# Mutating a nanobody against a BolA family regulator

The target is a BolA family transcriptional regulator from a Gammaproteobacteria bacterium.

Target sequence: MEQHHLRKSIGQIEETLKRGLEVHFLEIEDQGHLHAEHKPAKEGKLHLKMLVISDEFLDLNQIERHQKVYFILKEFLADKLHALSLETYTVSEYKSR

Starting nanobody, numbered sequentially rather than by an antibody scheme: QVQLVETGGGLVQPGGSLRLSCTASGFTFEDSFMNWVRQAPGKGLEWLSLIFGYQNVTSYADSVKGRFTISRDNAKNTLYLQMNSLQPDDTAVYFCARTSLLDFDLDSLSFDHWGQGTQVTVSS

Here is the predicted structure of the unmutated complex.
Amino acid sequence: MEQHHLRKSIGQIEETLKRGLEVHFLEIEDQGHLHAEHKPAKEGKLHLKMLVISDEFLDLNQIERHQKVYFILKEFLADKLHALSLETYTVSEYKSR
Amino acid sequence: QVQLVETGGGLVQPGGSLRLSCTASGFTFEDSFMNWVRQAPGKGLEWLSLIFGYQNVTSYADSVKGRFTISRDNAKNTLYLQMNSLQPDDTAVYFCARTSLLDFDLDSLSFDHWGQGTQVTVSS
Repeated sequence: MEQHHLRKSIGQIEETLKRGLEVHFLEIEDQGHLHAEHKPAKEGKLHLKMLVISDEFLDLNQIERHQKVYFILKEFLADKLHALSLETYTVSEYKSR
Repeated sequence: QVQLVETGGGLVQPGGSLRLSCTASGFTFEDSFMNWVRQAPGKGLEWLSLIFGYQNVTSYADSVKGRFTISRDNAKNTLYLQMNSLQPDDTAVYFCARTSLLDFDLDSLSFDHWGQGTQVTVSS
């Protein structure tokens, strides 16, 4: 079932990110419904929005934070994961937002 | 200033091969995600392949998997696309493009820099 396969892949992505990064909080939103009119979304590719809270982002700018996440998830990028939108914070940044 | 320049296009017979090059300047090439994209006559843009800054991480659209090979030479700041078993449906303008680090989206082709393109024509 397409939905079961997608949830399994999201679980693999979450596990991989948590192995490579000390995550305080992670929220993953499947945005596949927003891309359903595009052929790749209809063929079981993932389109995710992620909120990632980690103090490993301390002293990193937004591009450096994205590079860190992309490097951890590199085996998924362009394979199963066709779009990834990131919101990244340290713990203190998130609390004072 | 970031520049991407494609070369190597041309006319090739069905079943033939062609290698495209994309010479990059103005950024740290080895740290980049690089892509090939094509646009067939009268059609939209189609993402074909990605190579991550490390040479062993590549991905391909199903339409070209097994026939096309993306590679890079970081010493020459050059991205390559080896195209084998070419068919008339592969006729297109081929672009190299750099992935945005702010917004990764292959479906919307969220790339922050594009080359001018090189024409590939597969015809008898």

Nothing here is measured in a lab: every structure and every effect on binding is a model's prediction.

## Round 1: Ser108 to Lys

Q: Should mutating Ser108 to Lys, in CDR3, make the nanobody bind worse than the starting design?

A: No, it is predicted to bind better. Ser108 has no stable partner, while the longer lysine just grazes target His35. Elsewhere, binder Val57 settles against target Ala78, and binder Leu102 against target Ile63, so the benefit may be indirect. This variant becomes the baseline, the best design so far and the one we build on.

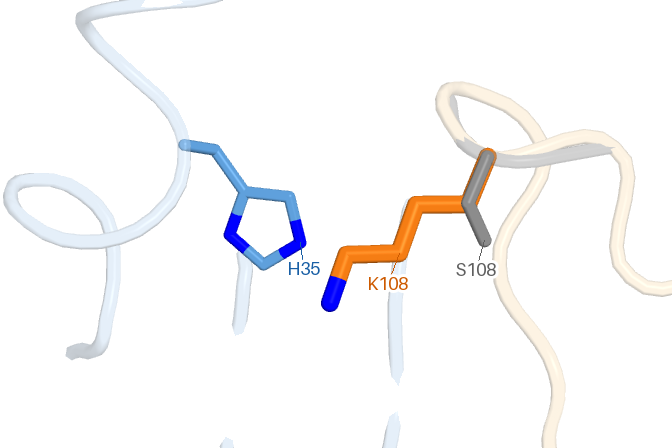
Ser108 to Lys near target His35, with the old side chain in gray, the new one in orange and target residues in blue. The close-ups each come from a single predicted structure, whose polar contacts are dashed; the text counts only contacts that most of the models share.

## Round 2: Leu101 to Met, Asp107 to Asn

Q: After Leu101 to Met and Asp107 to Asn, both in CDR3, how does binding compare with the baseline?

A: It is predicted to be far worse, so the baseline stays. Leu101 rests against target Ile63, Gln67 and Tyr70, with backbone hydrogen bonds to His66 and Tyr70. Binder Asp107 forms a salt bridge with target Lys42 and a hydrogen bond with His47. Neutral asparagine cannot keep that bridge, and methionine is floppier than leucine. Either could matter, but the model cannot place this variant reliably.

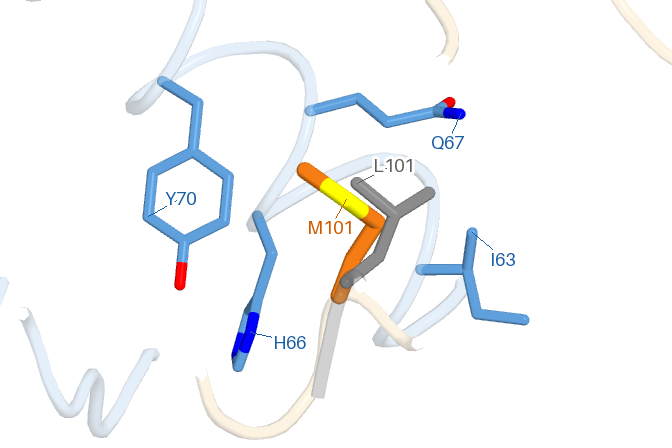
Leu101 to Met, with target Ile63, His66, Gln67 and Tyr70.

## Round 3: Glu30 to Lys, Gln55 to Glu, Leu109 to Gly

Q: Do Glu30 to Lys, Gln55 to Glu and Leu109 to Gly reduce affinity?

A: Yes, predicted affinity decreases, and the set is dropped. None of the original residues holds the target steadily. The new Glu55, in CDR2, makes a salt bridge with target Lys74, while Lys30 in CDR1 and Gly109 in CDR3 remain unengaged. Binder Phe52 shifts from target Phe71 to Leu77, and binder Phe33 and Val57 let go of target Leu77 and Ala78, respectively. The disturbed packing may outweigh the new charge pair, though no single mutation can be blamed.

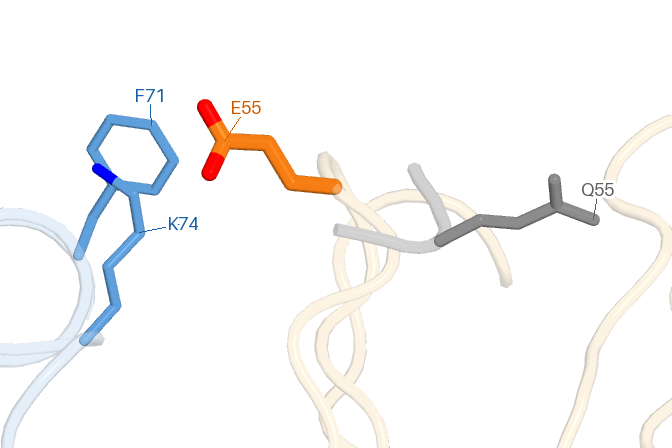
Gln55 to Glu beside target Phe71 and Lys74, with the old binder overlaid on the new pose.

## Round 4: Leu102 to Ala

Q: Say we mutate Leu102 to Ala in CDR3. Gain, loss or no real change?

A: A predicted loss, so leucine stays. Its side chain leans on target Ile63, whereas alanine offers only a backbone hydrogen bond to target His66. A methyl group is probably too short to cover this hydrophobic spot on the helix.

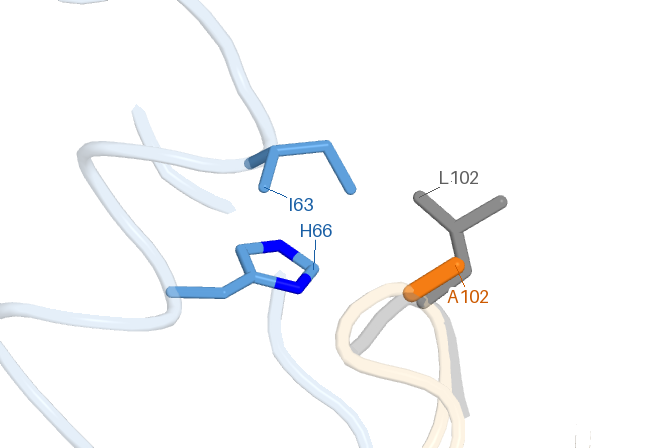
Leu102 to Ala, with target Ile63 and His66.

## Round 5: Phe33 to Leu, Phe104 to Leu, Leu106 to Trp

Q: Do Phe33 to Leu, Phe104 to Leu and Leu106 to Trp sacrifice binding strength?

A: Yes, predicted strength falls sharply, and we keep the baseline. There, Phe33 in CDR1 and Phe104 in CDR3 both press against target Tyr70 and Leu77, while binder Leu106 lies against target His82. The variant has no trustworthy bound structure. Removing aromatic rings while adding bulk nearby plausibly spoils the fit, even though every replacement is hydrophobic.

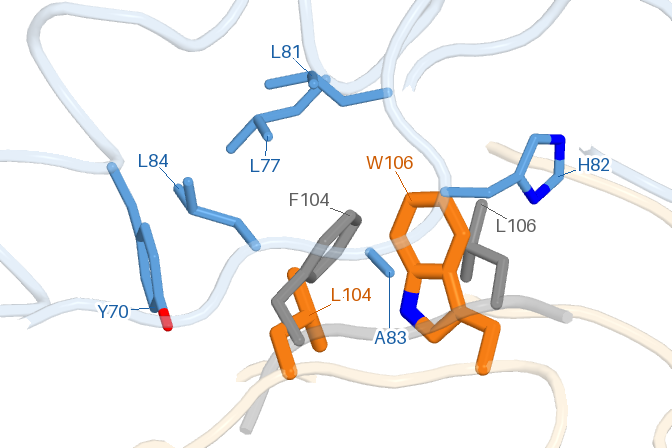
Phe104 to Leu and Leu106 to Trp, with target Tyr70, Leu77 and Leu81 through Leu84.

## Round 6: Ser59 to Ala, Asp105 to Gly

Q: Should a variant with Ser59 to Ala and Asp105 to Gly bind worse than the baseline?

A: Yes, far worse by prediction, and neither mutation is kept. Ser59, in CDR2, hydrogen bonds to the backbone of target Ala78. Asp105, in CDR3, hydrogen bonds to target His35 and touches Ala83. Alanine lacks serine's hydroxyl, and glycine may loosen the loop, but with the variant's placement uncertain, both explanations remain guesses.

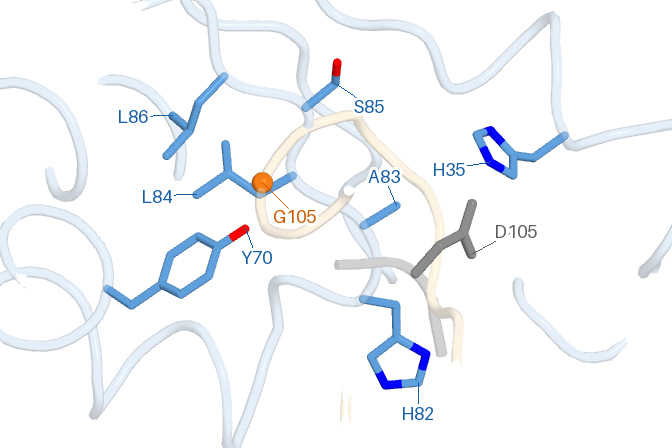
Asp105 to Gly, overlaid on the earlier pose, with target His35, Tyr70 and His82 through Leu86.

## Round 7: Gln55 to Glu, Lys108 to Pro

Q: Following Gln55 to Glu and Lys108 to Pro, how does the nanobody compare with the baseline?

A: It is predicted to bind better and becomes the new baseline. Glu55 again pairs with the positive charge of target Lys74, where glutamine makes no lasting contact. Pro108 gives up lysine's light touch on target His35. CDR3 also adjusts: Leu102 and Asp103 gain backbone hydrogen bonds to target Tyr70, while binder Leu101 loses its bond to target His66 and its packing against Gln67. The salt bridge, a stiffer loop or both could be responsible.

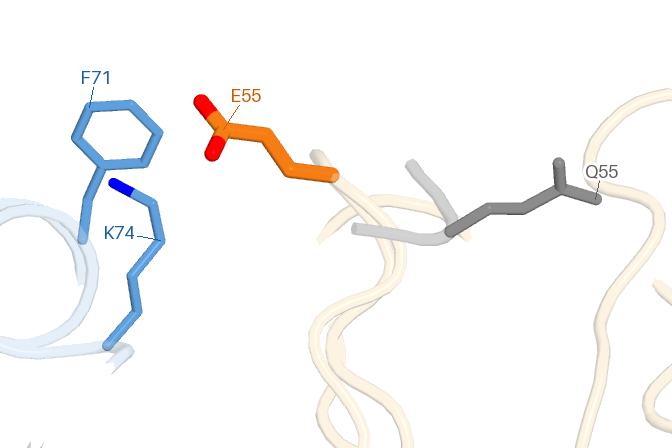
Gln55 to Glu near target Phe71 and Lys74, with the old binder superimposed on the new pose.

## Round 8: Phe104 to Pro, Asp105 to Asn, Leu106 to Ile

Q: Do Phe104 to Pro, Asp105 to Asn and Leu106 to Ile lower affinity?

A: Yes, computed affinity drops steeply, and the baseline stands. This stretch of CDR3 normally pairs backbone to backbone with the target, Phe104 with target Leu84 and Leu106 with target His82, while Asp105 sits against target Ala83. Proline has no amide hydrogen to donate and could disrupt that pairing, though the model finds no convincing complex to confirm it.

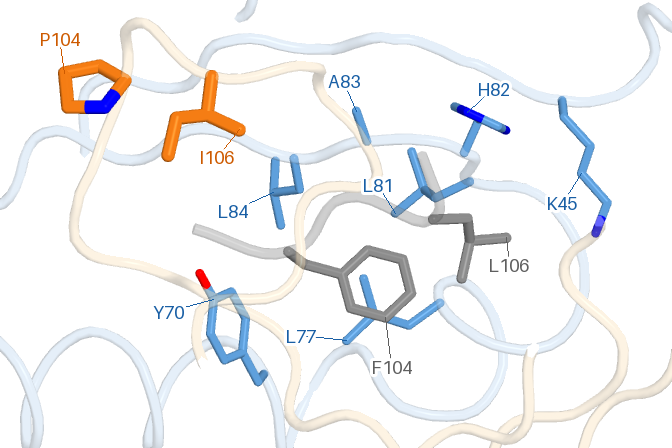
Phe104 to Pro and Leu106 to Ile, overlaid on the earlier pose, with target Lys45, Tyr70, Leu77 and Leu81 through Leu84.

## Round 9: Glu55 to Leu, Phe104 to Met, Leu106 to Ser

Q: Suppose we introduce Glu55 to Leu, Phe104 to Met and Leu106 to Ser. Gain, loss or no real change?

A: A large predicted loss, so none carries forward. The mutations remove the charge facing target Lys74, the ring against target Tyr70 and Leu77, and the hydrophobic side chain on target His82. No dependable binding pose emerges, and their separate costs cannot be untangled.

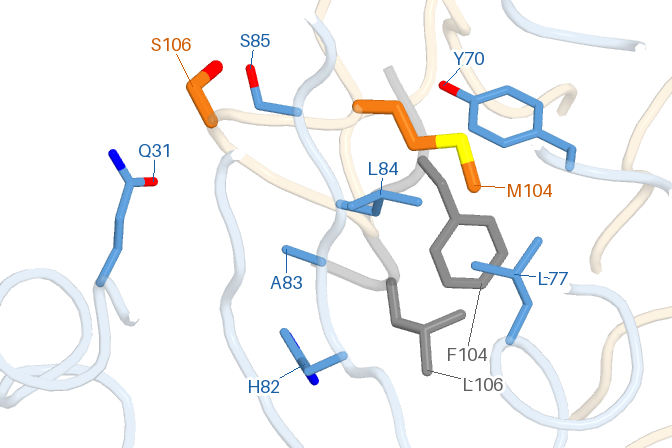
Phe104 to Met and Leu106 to Ser, overlaid on the earlier pose, with target Gln31, Tyr70, Leu77 and His82 through Ser85.

## Round 10: Asp103 to Thr

Q: Does Asp103 to Thr, in CDR3, sacrifice binding strength?

A: No, predicted strength is about the same, and the baseline keeps aspartate. Threonine preserves the backbone hydrogen bond to target Tyr70 and trades a hydrogen bond with target Ser85 for packing against it. A negative charge seems dispensable here.

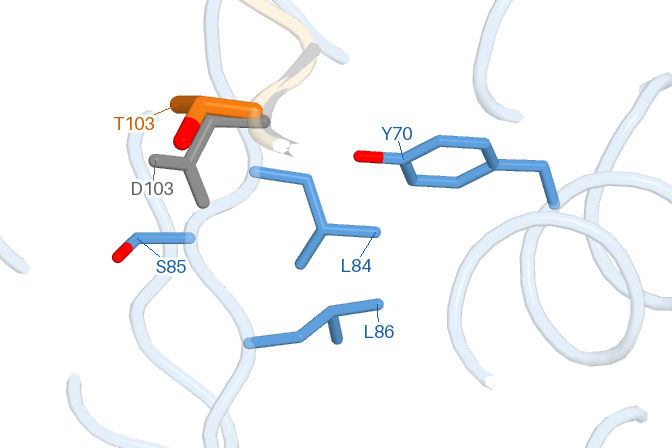
Asp103 to Thr, with target Tyr70, Leu84, Ser85 and Leu86.

## Round 11: Phe33 to Leu

Q: Should Phe33 to Leu on its own make the nanobody bind worse?

A: No, it is expected to bind about as well, leaving the baseline unchanged. The phenylalanine rests on target Leu77, whereas leucine only brushes target Gln67. Binder Phe52 moves from target Phe71 to Leu77, perhaps compensating. This hints that the other mutations drive the loss in round 5, although the baseline there is different.

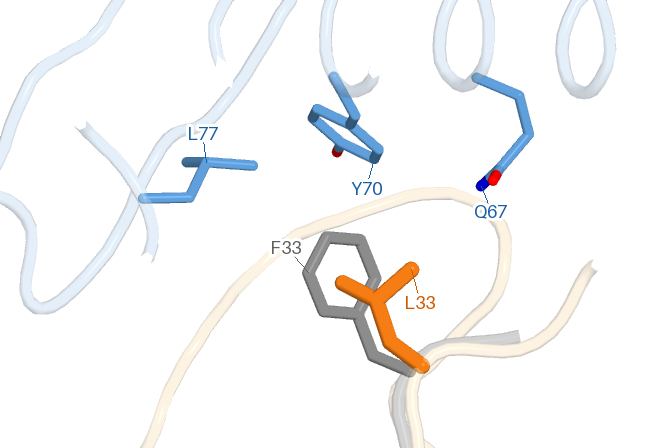
Phe33 to Leu, with target Gln67, Tyr70 and Leu77.

## Round 12: Phe104 to Gly

Q: After Phe104 to Gly, how does binding compare with the baseline?

A: It is predicted to be far worse, so phenylalanine stays. It nestles among target Tyr70, Leu77, Leu81, His82 and Ala83, between helix and strand. With glycine, the model cannot settle on a bound arrangement. This mutation alone is enough, probably because it empties the pocket and slackens the loop.

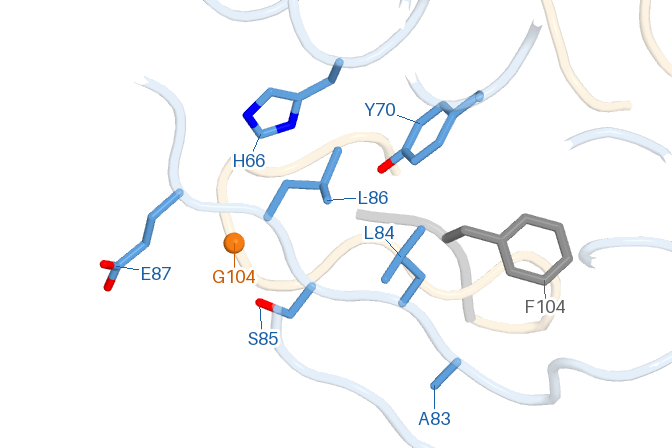
Phe104 to Gly, overlaid on the earlier pose, with target His66, Tyr70 and Ala83 through Glu87.

## Round 13: Glu55 to Tyr

Q: Does Glu55 to Tyr reduce affinity?

A: Yes, modelled affinity decreases, and glutamate is retained. Tyrosine lies against target Phe71 but forfeits the salt bridge to Lys74. Binder Phe52 also leaves target Lys74, and binder Ser59 releases target Ala78. New contacts with target His66, Gln67 and Tyr70 apparently fail to compensate, suggesting that the charge pair helps seat CDR2.

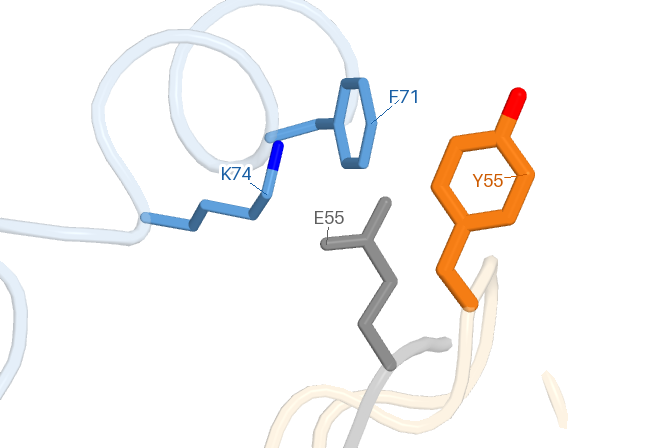
Glu55 to Tyr, with target Phe71 and Lys74.

## Round 14: Leu102 to Gly, Phe104 to Ile, Leu106 to Phe

Q: Say we combine Leu102 to Gly, Phe104 to Ile and Leu106 to Phe. Gain, loss or no real change?

A: A large computed loss, and the baseline holds. Gly102 keeps its backbone hydrogen bonds but loses leucine's packing against target Gln62 and Ile63. Ile104 touches target Tyr70 and Leu84 but no longer reaches Leu77, Leu81, His82 or Ala83. Phe106 spreads onto target Leu77 and Ala78, while binder Ser59 loses its hold on Ala78. Added bulk at position 106 seems unable to replace what the loop gives up elsewhere.

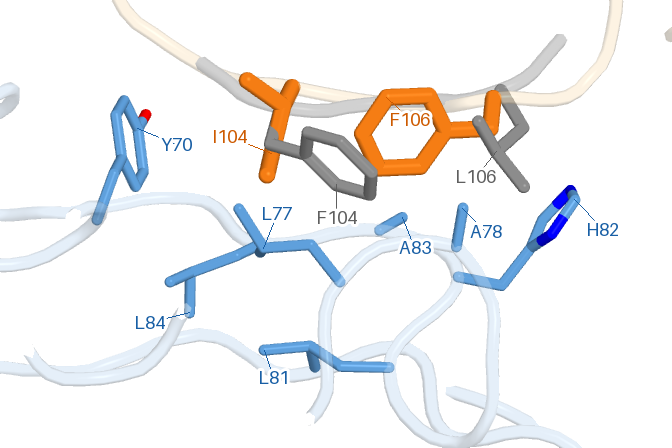
Phe104 to Ile and Leu106 to Phe, with target Tyr70, Leu77, Ala78 and Leu81 through Leu84.

## Round 15: Tyr54 to Lys, Phe104 to Trp, Asp105 to Ser

Q: Do Tyr54 to Lys, Phe104 to Trp and Asp105 to Ser sacrifice binding strength?

A: No, predicted strength improves, and all three enter the baseline. In CDR2, Lys54 lies against target Phe71, which tyrosine only skims. Trp104 keeps phenylalanine's partners and backbone hydrogen bonds, and Ser105 still touches target Ala83. Binder Phe33 gains contact with target Lys74, while binder Asp103 loses its bond to target Tyr70. The larger ring may fill the pocket better, but the credit belongs to the set.

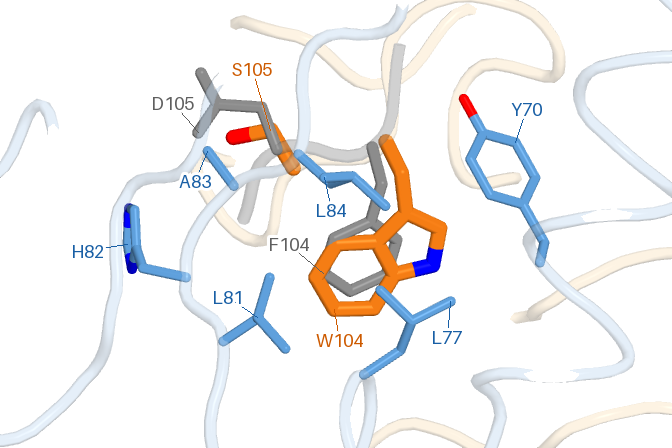
Phe104 to Trp and Asp105 to Ser, with target Tyr70, Leu77 and Leu81 through Leu84.

## Round 16: Trp104 to Met

Q: Should the Trp104 to Met variant bind worse than the baseline?

A: Yes, it is predicted to bind far worse, so tryptophan stays. Methionine keeps the same neighbors and backbone hydrogen bonds, so its own contacts do not explain the drop. Elsewhere, binder Phe33 trades target Lys74 and Leu77 for Tyr70, and binder Phe52 slips off target Lys74. A broad, rigid ring may support the interface in a way that a flexible chain cannot.

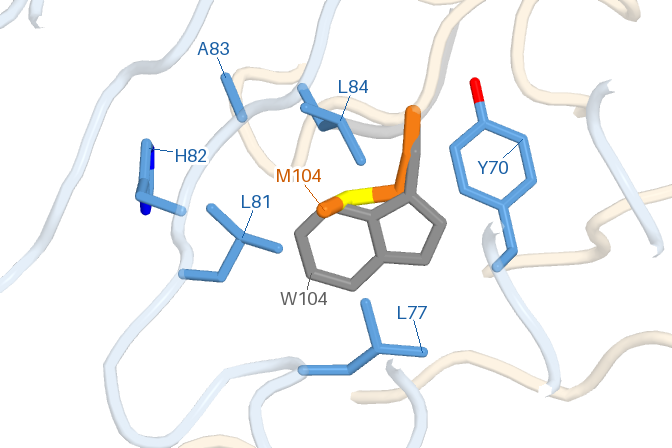
Trp104 to Met, with target Tyr70, Leu77 and Leu81 through Leu84.

## The resulting design

The best design comes from round 15 and is predicted to bind far better than the start, with a confidently modelled interface. Its net mutations are Tyr54 to Lys, Gln55 to Glu, Phe104 to Trp, Asp105 to Ser and Ser108 to Pro.

Final sequence: QVQLVETGGGLVQPGGSLRLSCTASGFTFEDSFMNWVRQAPGKGLEWLSLIFGKENVTSYADSVKGRFTISRDNAKNTLYLQMNSLQPDDTAVYFCARTSLLDWSLDPLSFDHWGQGTQVTVSS

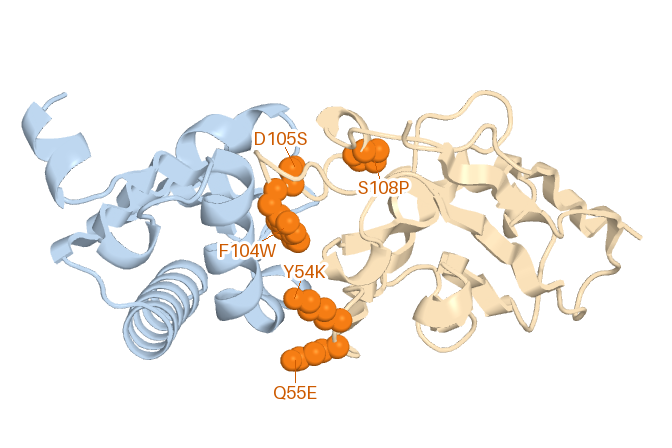
The final complex, with the target in pale blue, the binder in pale orange and side chains that differ from the start as orange spheres.

## What this target wants from a binder

Above all, the predictions favor a large aromatic residue at binder position 104, set among target Tyr70, Leu77, Leu81, His82 and Ala83. Phenylalanine and tryptophan both serve. Every variant with anything else there fares far worse, although only glycine and methionine are tested alone.

Around that anchor, the favored designs pair the backbone of binder positions 104 and 106 with target Leu84 and His82. They also cover target Ile63 with a hydrophobic side chain such as Leu102. In CDR2, they offer target Lys74 an acidic partner at position 55 and keep binder Phe52 against the helix.

There is some latitude at binder positions 33 and 103, which accept leucine and threonine, respectively. Binder Ser59, Leu101, Leu106 and Asp107 deserve caution: they change only within combinations that fare badly, so their individual importance is unresolved.

The predictions argue against removing the ring at 104, trimming the side chain at 102 or giving up the charge at 55, even when the replacement makes new contacts of its own.